# A nanobody against an Aquimarina acyl carrier protein

The target is an acyl carrier protein from Aquimarina: MENLLDEIAEIIAPIAECDIADVTPDVNLPNTLGVDSLRGLEIMVMIERKFKVKLSEERLQEMTTPKRIANMITEQL

The starting nanobody, numbered sequentially along its chain: QVQLVESGGGLVQAGGSLRLSCAASGFTFTILIMHWYRQAPGKEREWVAAINLVQDSTHYADSVKGRFTISRDNAKNTVYLQMNSLKPEDTAVYYCNVLVEYPDGSIRRYWGQGTQVTVSS

The two are predicted to dock like this:
Amino acid sequence: MENLLDEIAEIIAPIAECDIADVTPDVNLPNTLGVDSLRGLEIMVMIERKFKVKLSEERLQEMTTPKRIANMITEQL
Amino acid sequence: QVQLVESGGGLVQAGGSLRLSCAASGFTFTILIMHWYRQAPGKEREWVAAINLVQDSTHYADSVKGRFTISRDNAKNTVYLQMNSLKPEDTAVYYCNVLVEYPDGSIRRYWGQGTQVTVSS
Repeated sequence: MENLLDEIAEIIAPIAECDIADVTPDVNLPNTLGVDSLRGLEIMVMIERKFKVKLSEERLQEMTTPKRIANMITEQL
Repeated sequence: QVQLVESGGGLVQAGGSLRLSCAASGFTFTILIMHWYRQAPGKEREWVAAINLVQDSTHYADSVKGRFTISRDNAKNTVYLQMNSLKPEDTAVYYCNVLVEYPDGSIRRYWGQGTQVTVSS
């Protein structure tokens, strides 16, 4: 249950087509892992399904690191 | 395995319309996002449109906004691209791309084989 960052990394790695070890809490998703807005949309959809939360697409720009995504999820709990 | 079949391409005069379809079939899966891409001769593949099937929202490249509409048929795992006011610059092979989730939680991406759209002046 306290492995939220690990669960987020499991979603990000296959979508970004990168090694899961590279999905560190502070990694810059667009600049370092090449996550563009289309991949960000895919990540958002998987986050919503896995964690049963609703994220607005207008907040895609906030999804810059796995830690930021974790904070967005916890806002909804 | 997911199979994607594009259809609806063809030859049309400038100013005309076509409707493309992308039908997904296979084992039980959930389509999360469907994209349309296109590739003109000698150019890189470019993104055209997307539909988020979870939030039912749509997104378009600037070059097609106002002319193209993406929609879905929930009963058939089919997504459509209505293309209006076609221009010669829209000539390309159009591909669908889907991101799916299987019941075991695995995520897979699939590409269709493409359908040719030719817009004559």

All structures here are computed, and every statement about binding comes from prediction rather than measurement.

## CDR3 and the edges of the interface

The first variant is L99K, in CDR3, where the binder's leucine rests against target E42. Predicted affinity decreases, and the model finds no reliable pose. Lysine might seem a natural partner for glutamate, but this spot probably needs nonpolar packing more than a charge.

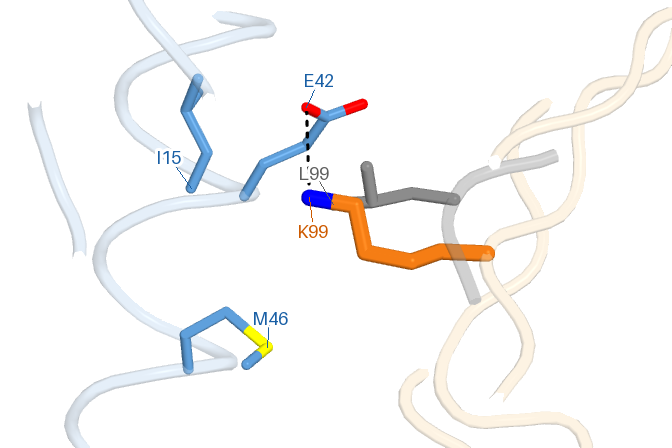
L99K near target I15, E42 and M46, with the old side chain gray, the new one orange and target residues blue. Only one of the repeated predictions is pictured each time, with dashes for its possible hydrogen bonds; the text goes by what most predictions agree on, which may be fewer bonds.

Next come T30A in CDR1 and H59Y in CDR2. T30 only grazes target R49, while H59 hydrogen-bonds to target E57. Together they are predicted to be neutral, so the starting design remains the current lead. Y59 keeps the bond and packs on target L41 and E57, but binder N52 loses its own bond to E57, and binder L32 and V54 leave target V45. Gains and losses may simply cancel.

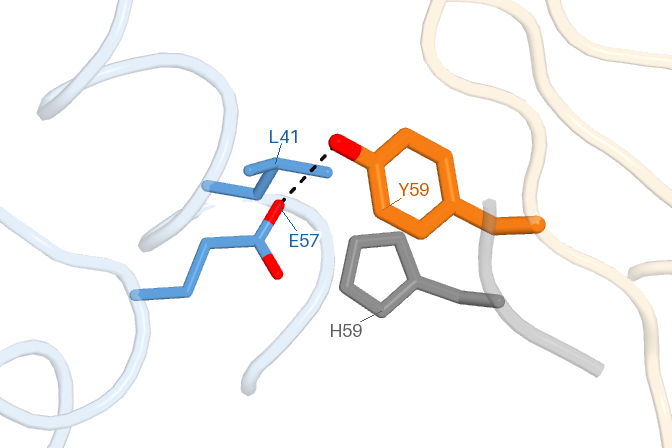
H59Y beside target L41 and E57.

L99D puts the opposite charge on the position that packs against target E42. The calculation disfavors it, again without a trustworthy pose. Repulsion from E42 is plausible, but since lysine also fares poorly, losing the hydrophobic side chain is the simpler explanation.

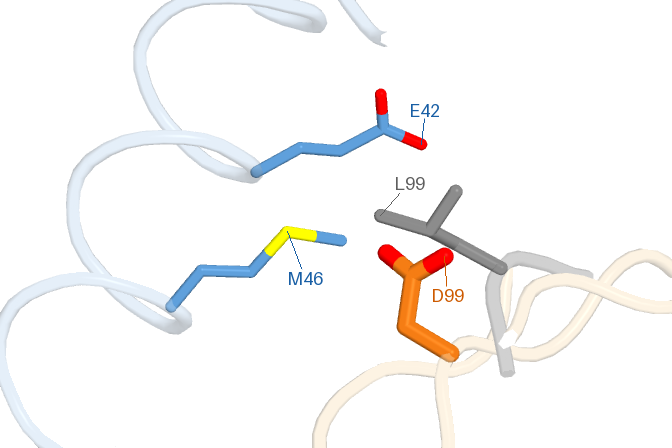
L99D with target E42 and M46.

Another variant combines L53M, at a CDR2 position with no steady target contact, and E101T, which replaces a CDR3 glutamate salt-bridged to target R49. The pair is predicted to be beneficial and becomes the current lead. M53 still makes no lasting contact, whereas T101 packs on target M46 and R49. Binder H59 also reaches target L41, and L99 reaches target I15. Closer packing may outweigh an exposed salt bridge, though neither swap is tested alone.

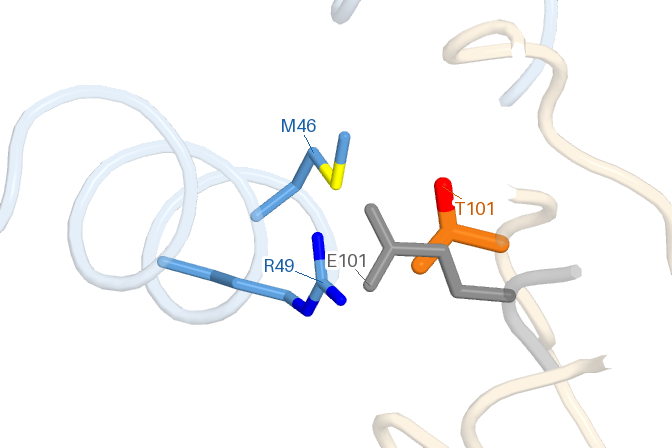
E101T next to target M46 and R49.

## CDR1 and CDR2 around target V45

I33T and V54E make two hydrophobic binder residues polar. I33 lies on target L41, E42 and V45, and V54 also touches V45. This combination is predicted to be harmful. E54 gains a salt bridge to target R49, but T33 no longer reaches L41. The new charge pair apparently cannot make up for poorer coverage of a greasy helix face.

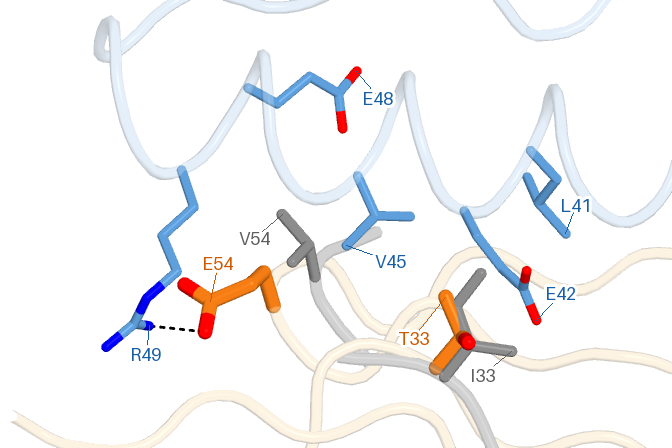
I33T and V54E among target L41, E42, V45, E48 and R49.

N52T replaces a CDR2 asparagine that hydrogen-bonds to target E57. Predicted affinity increases sharply, and the current lead now carries L53M, E101T and N52T. T52 gives up the bond to pack on target L41 and V45, and binder Q55 loses its bond to target E48 as well. Threonine's branched, methyl-bearing side chain likely covers this hydrophobic patch, which seems worth more than both bonds.

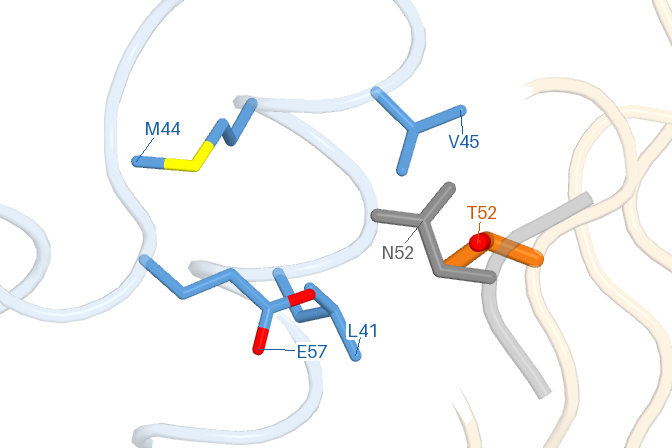
N52T with target L41, M44, V45 and E57.

## CDR1 and CDR3 along the target's central helix

H35A and L99I arrive together. Binder H35 packs on target L38 and hydrogen-bonds to E42, while L99 touches target I15 and E42. The variant is predicted to be deleterious. A35 hardly reaches L38, and I99 keeps only E42. Binder Y37 picks up L38, and binder R109 bonds to the I15 backbone, but these gains may not repay the lost bond and packing.

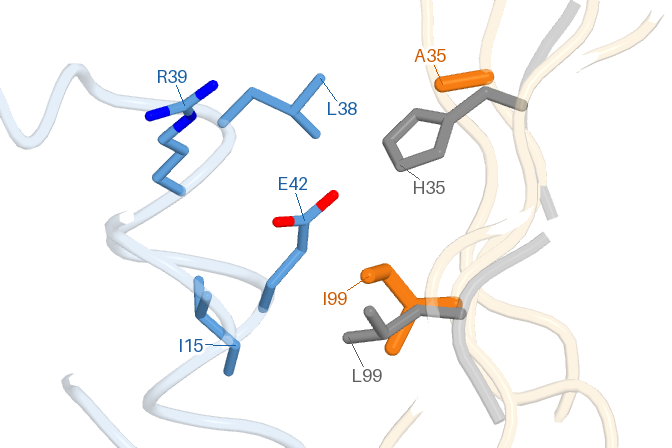
H35A and L99I near target I15, L38, R39 and E42.

The following variant pairs L99I with M34A, so it alters the leucine on target I15 and E42 and a methionine with no steady target contact. It is strongly disfavored by the calculation. I99 again misses I15, binder L32 leaves target V45, and binder T101 leaves target M46. Position 34 usually points into a nanobody's core, so the loops may shift, but the blame cannot be assigned to either swap.

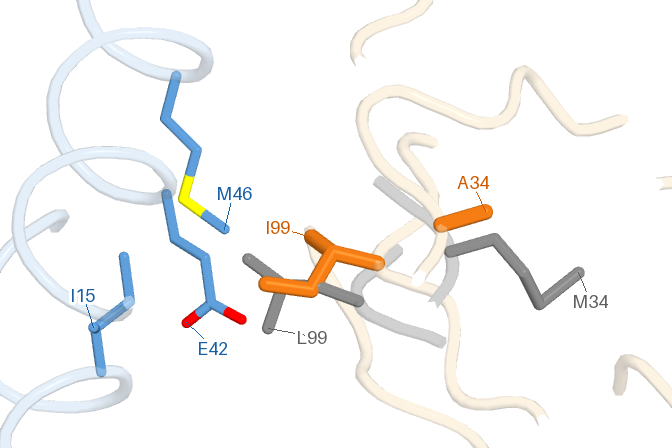
L99I and M34A, with target I15, E42 and M46.

T101E restores the original glutamate where threonine packs on target M46 and R49, and P103G replaces a CDR3 proline that has no regular target contact. The pair is predicted to be very damaging. The R49 salt bridge returns, but position 101 loses M46, and binder I107 loses target I11 and I15. That fits a preference for packing at 101, although glycine could also loosen the loop.

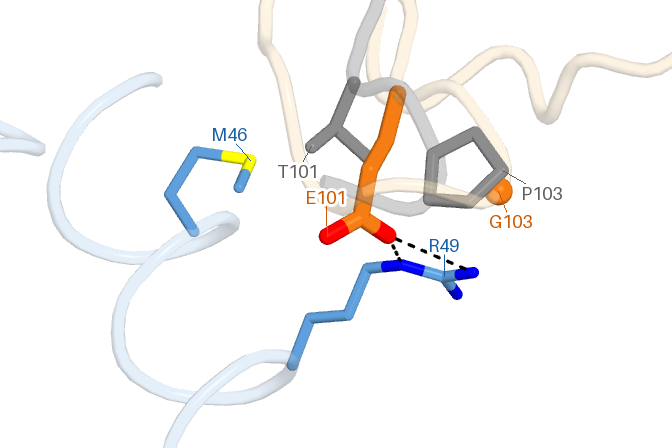
T101E and P103G, with target M46 and R49.

Now H35A and L99I return alongside L32Q. In the current lead, L32 contacts target V45 and M46, H35 contacts L38 and E42, and L99 contacts I15 and E42. The trio is predicted to be advantageous, and all three swaps join the current lead. Q32 retains only M46, binder Y37 packs on L38, and binder W47 gains a hydrogen bond to target S37.

Since the other two swaps are disfavored without it, L32Q makes the difference in this background. Its own contacts do not explain why, though a slight reseating of the binder is possible.

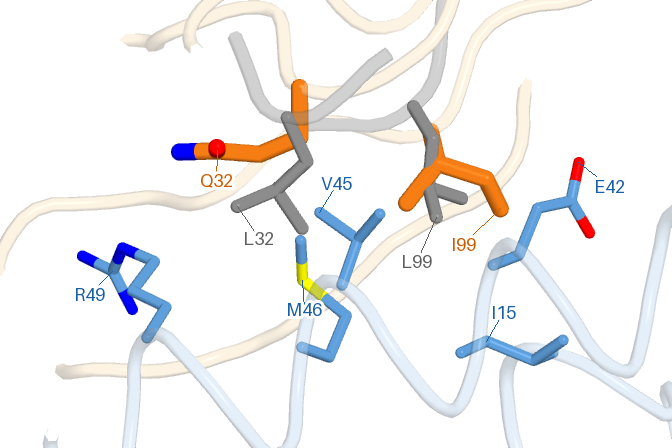
L32Q and L99I beside target I15, E42, V45, M46 and R49.

## The CDR3 flank and the patch around target L38

R109G removes a CDR3 arginine that forms salt bridges with target E17 and E42, packs on E17 and hydrogen-bonds to the I15 backbone, despite sitting near the positive target R39. Predicted affinity decreases steeply. G109 has no steady contact, and a new bond from binder W111 to E17 does not compensate. Arginine's reach and charge probably tie the target's loop and helix to the binder at once.

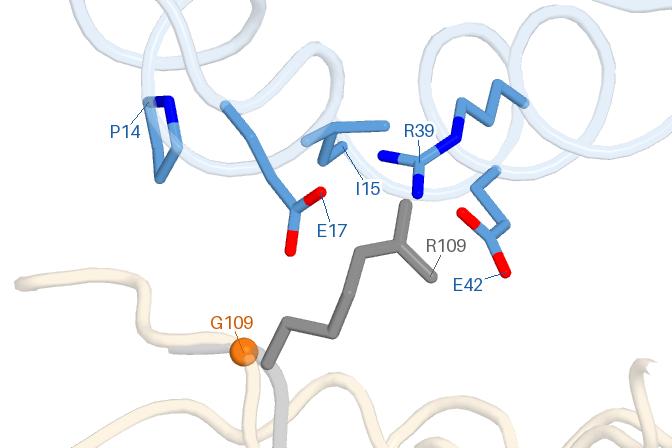
R109G with target P14, I15, E17, R39 and E42.

A35P, S57P and I107L come as a set. A35 and S57 just brush target L38 and E57, respectively, while I107 packs on target I11, P14 and M46. The calculation heavily disfavors this variant. L107 keeps the same partners and P35 packs on L38, but binder W47 loses its S37 bond and binder A50 leaves L38. Prolines may distort the binder's strands, though no single swap is isolated.

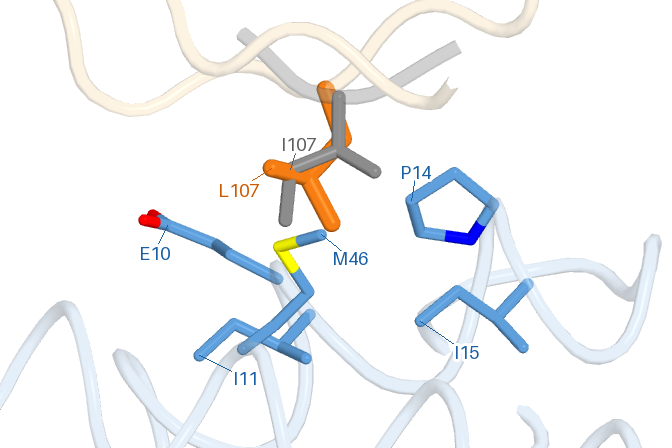
I107L among target E10, I11, P14, I15 and M46.

I99Y puts an aromatic ring where the binder's isoleucine meets target E42. The swap is predicted to be highly deleterious, and no convincing pose emerges. Tyrosine is probably too large here, which, with the lysine and aspartate variants, suggests a snug aliphatic site.

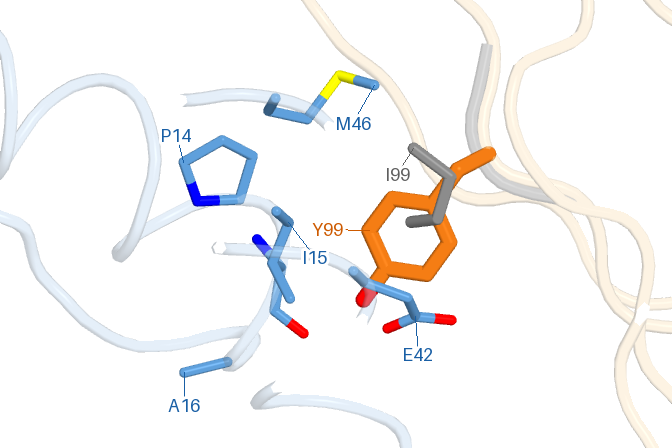
I99Y laid onto the earlier design's pose, near target P14, I15, E42 and M46.

A50L enlarges a CDR2 alanine that sits against target L38. A large decrease in affinity is predicted. L50 touches both L38 and target E42, yet binder W47 loses its bond to target S37. The added bulk likely props the surfaces apart despite the extra contact.

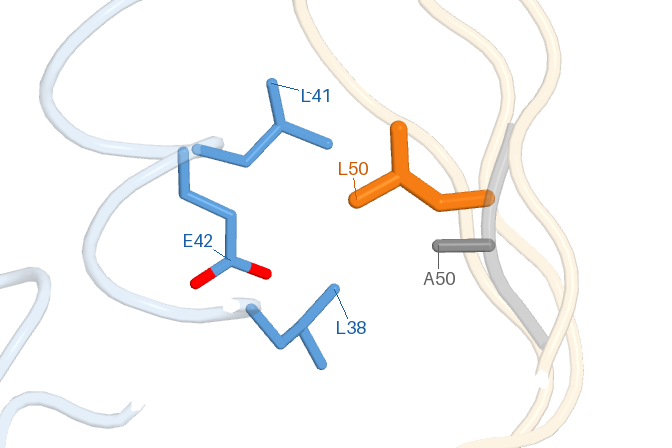
A50L facing target L38, L41 and E42.

## Surface and inward-facing positions across the loops

One variant combines H59Y, N97Y and R109N. H59 packs on target L41, N97 skims E42, and R109 holds E17, E42 and the I15 backbone. It is predicted to be severely harmful and yields no dependable pose. Asparagine lacks arginine's length and charge, which could be explanation enough, but the tyrosines may contribute.

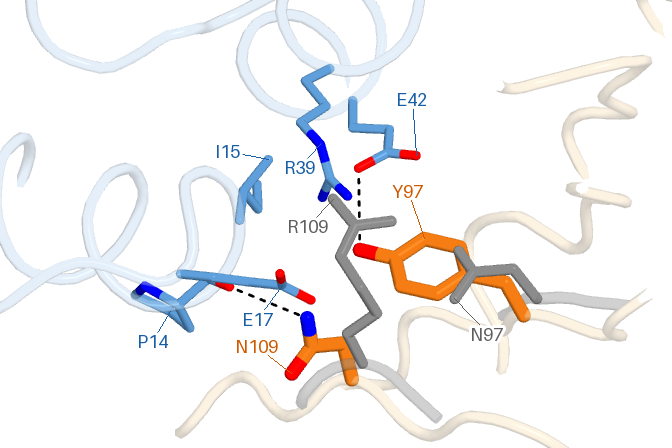
R109N and N97Y with target P14, I15, E17, R39 and E42.

M34A reappears with R108S, and neither old residue has a steady target contact. This pair is predicted to be tolerated, with no clear gain, so the current lead stays. The new residues also stay off the target, and contacts elsewhere change little. M34A is therefore not always costly, and its earlier showing may depend on the accompanying residues.

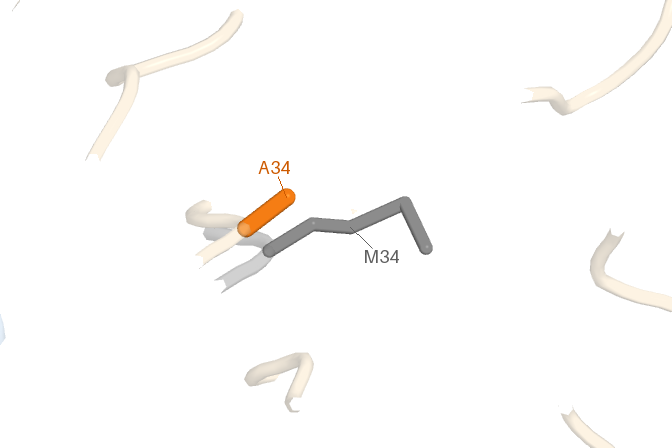
M34A, with no target residue close enough to be drawn.

R109Y exchanges the arginine that links target E17, E42 and the I15 backbone for another large residue. Predicted affinity decreases dramatically, with no credible pose. Size alone seems insufficient, as tyrosine cannot form the salt bridges.

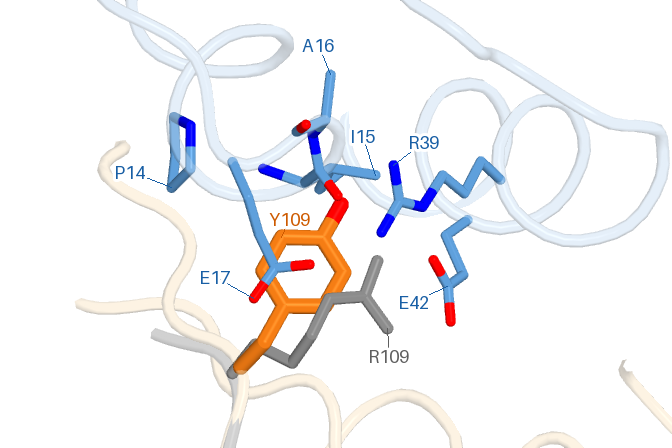
R109Y laid onto the earlier design's pose, near target I15, E17, R39 and E42.

S57Y changes a CDR2 serine that only lightly touches target E57. It is predicted to be harmful. Y57 packs on target L41, M44 and E57 and hydrogen-bonds to E48, but binder W47 loses its S37 bond. As with A50L, a larger side chain may gain local contacts while disturbing the overall fit.

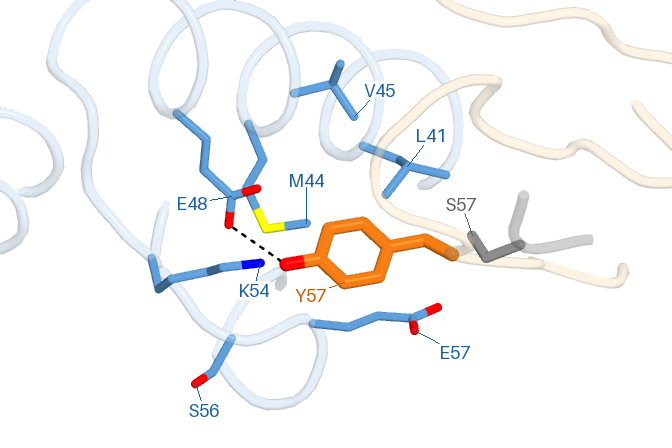
S57Y beside target L41, M44, E48 and E57.

A35M, I99H and R109Y together replace the alanine near target L38, the isoleucine on E42 and the arginine bridging E17 and E42. The set is predicted to be very damaging, and the model cannot place the binder with confidence. R109Y does as much alone, so little can be concluded about the other two swaps.

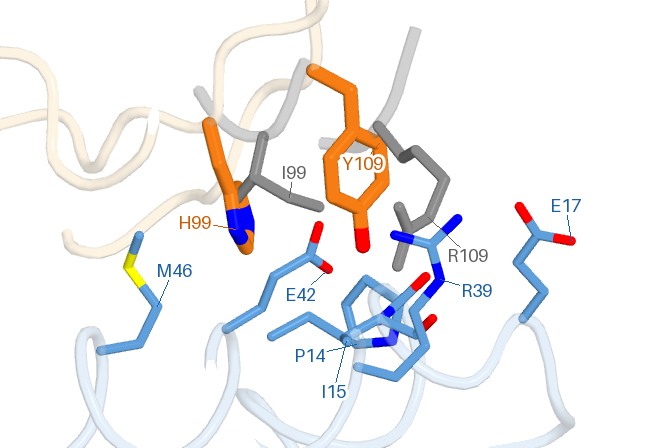
R109Y and I99H with target I15, E17, R39, E42 and M46.

## The resulting interface

The best design overall carries L32Q, H35A, N52T, L53M, L99I and E101T. Its modelled interface is confident, and it is predicted to bind far better than the starting nanobody.

Its sequence is: QVQLVESGGGLVQAGGSLRLSCAASGFTFTIQIMAWYRQAPGKEREWVAAITMVQDSTHYADSVKGRFTISRDNAKNTVYLQMNSLKPEDTAVYYCNVIVTYPDGSIRRYWGQGTQVTVSS

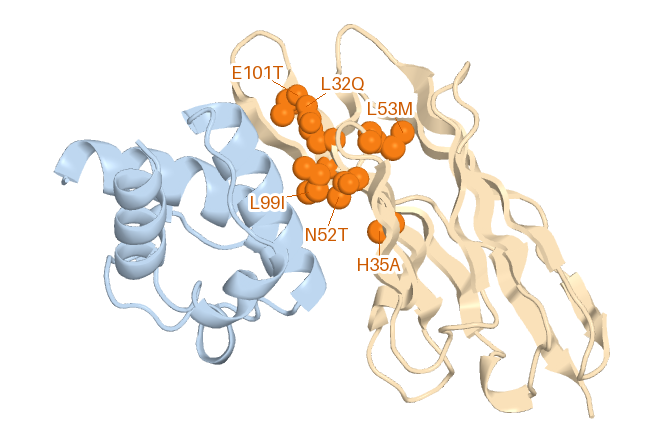
The whole final complex, with the target pale blue, the binder pale orange and side chains that differ from the start as orange spheres.

## What this target wants from a binder

The predictions favor compact packing along the target helix bearing L38, L41, V45 and M46. Binder Y37, W47 and a small A50 surround L38, with W47 also bonding to target S37. Threonine at 52 covers L41 and V45, supported by I33, Q55 and H59. Binder Q32 and T101 meet M46, and I107 extends the hydrophobic contact to target I11 and P14. Q32 is favored in the company of A35 and I99.

Against target E42, the calculations prefer leucine or isoleucine at binder position 99. The charge they most clearly support is binder R109, spanning target E17 and E42.

They disfavor replacing that arginine, putting charged or aromatic residues at 99, and adding bulk at 50 or 57. Variants that give up packing for a salt bridge to target R49, or that introduce prolines at binder 35 and 57, also fare poorly, though those swaps are only seen in combination.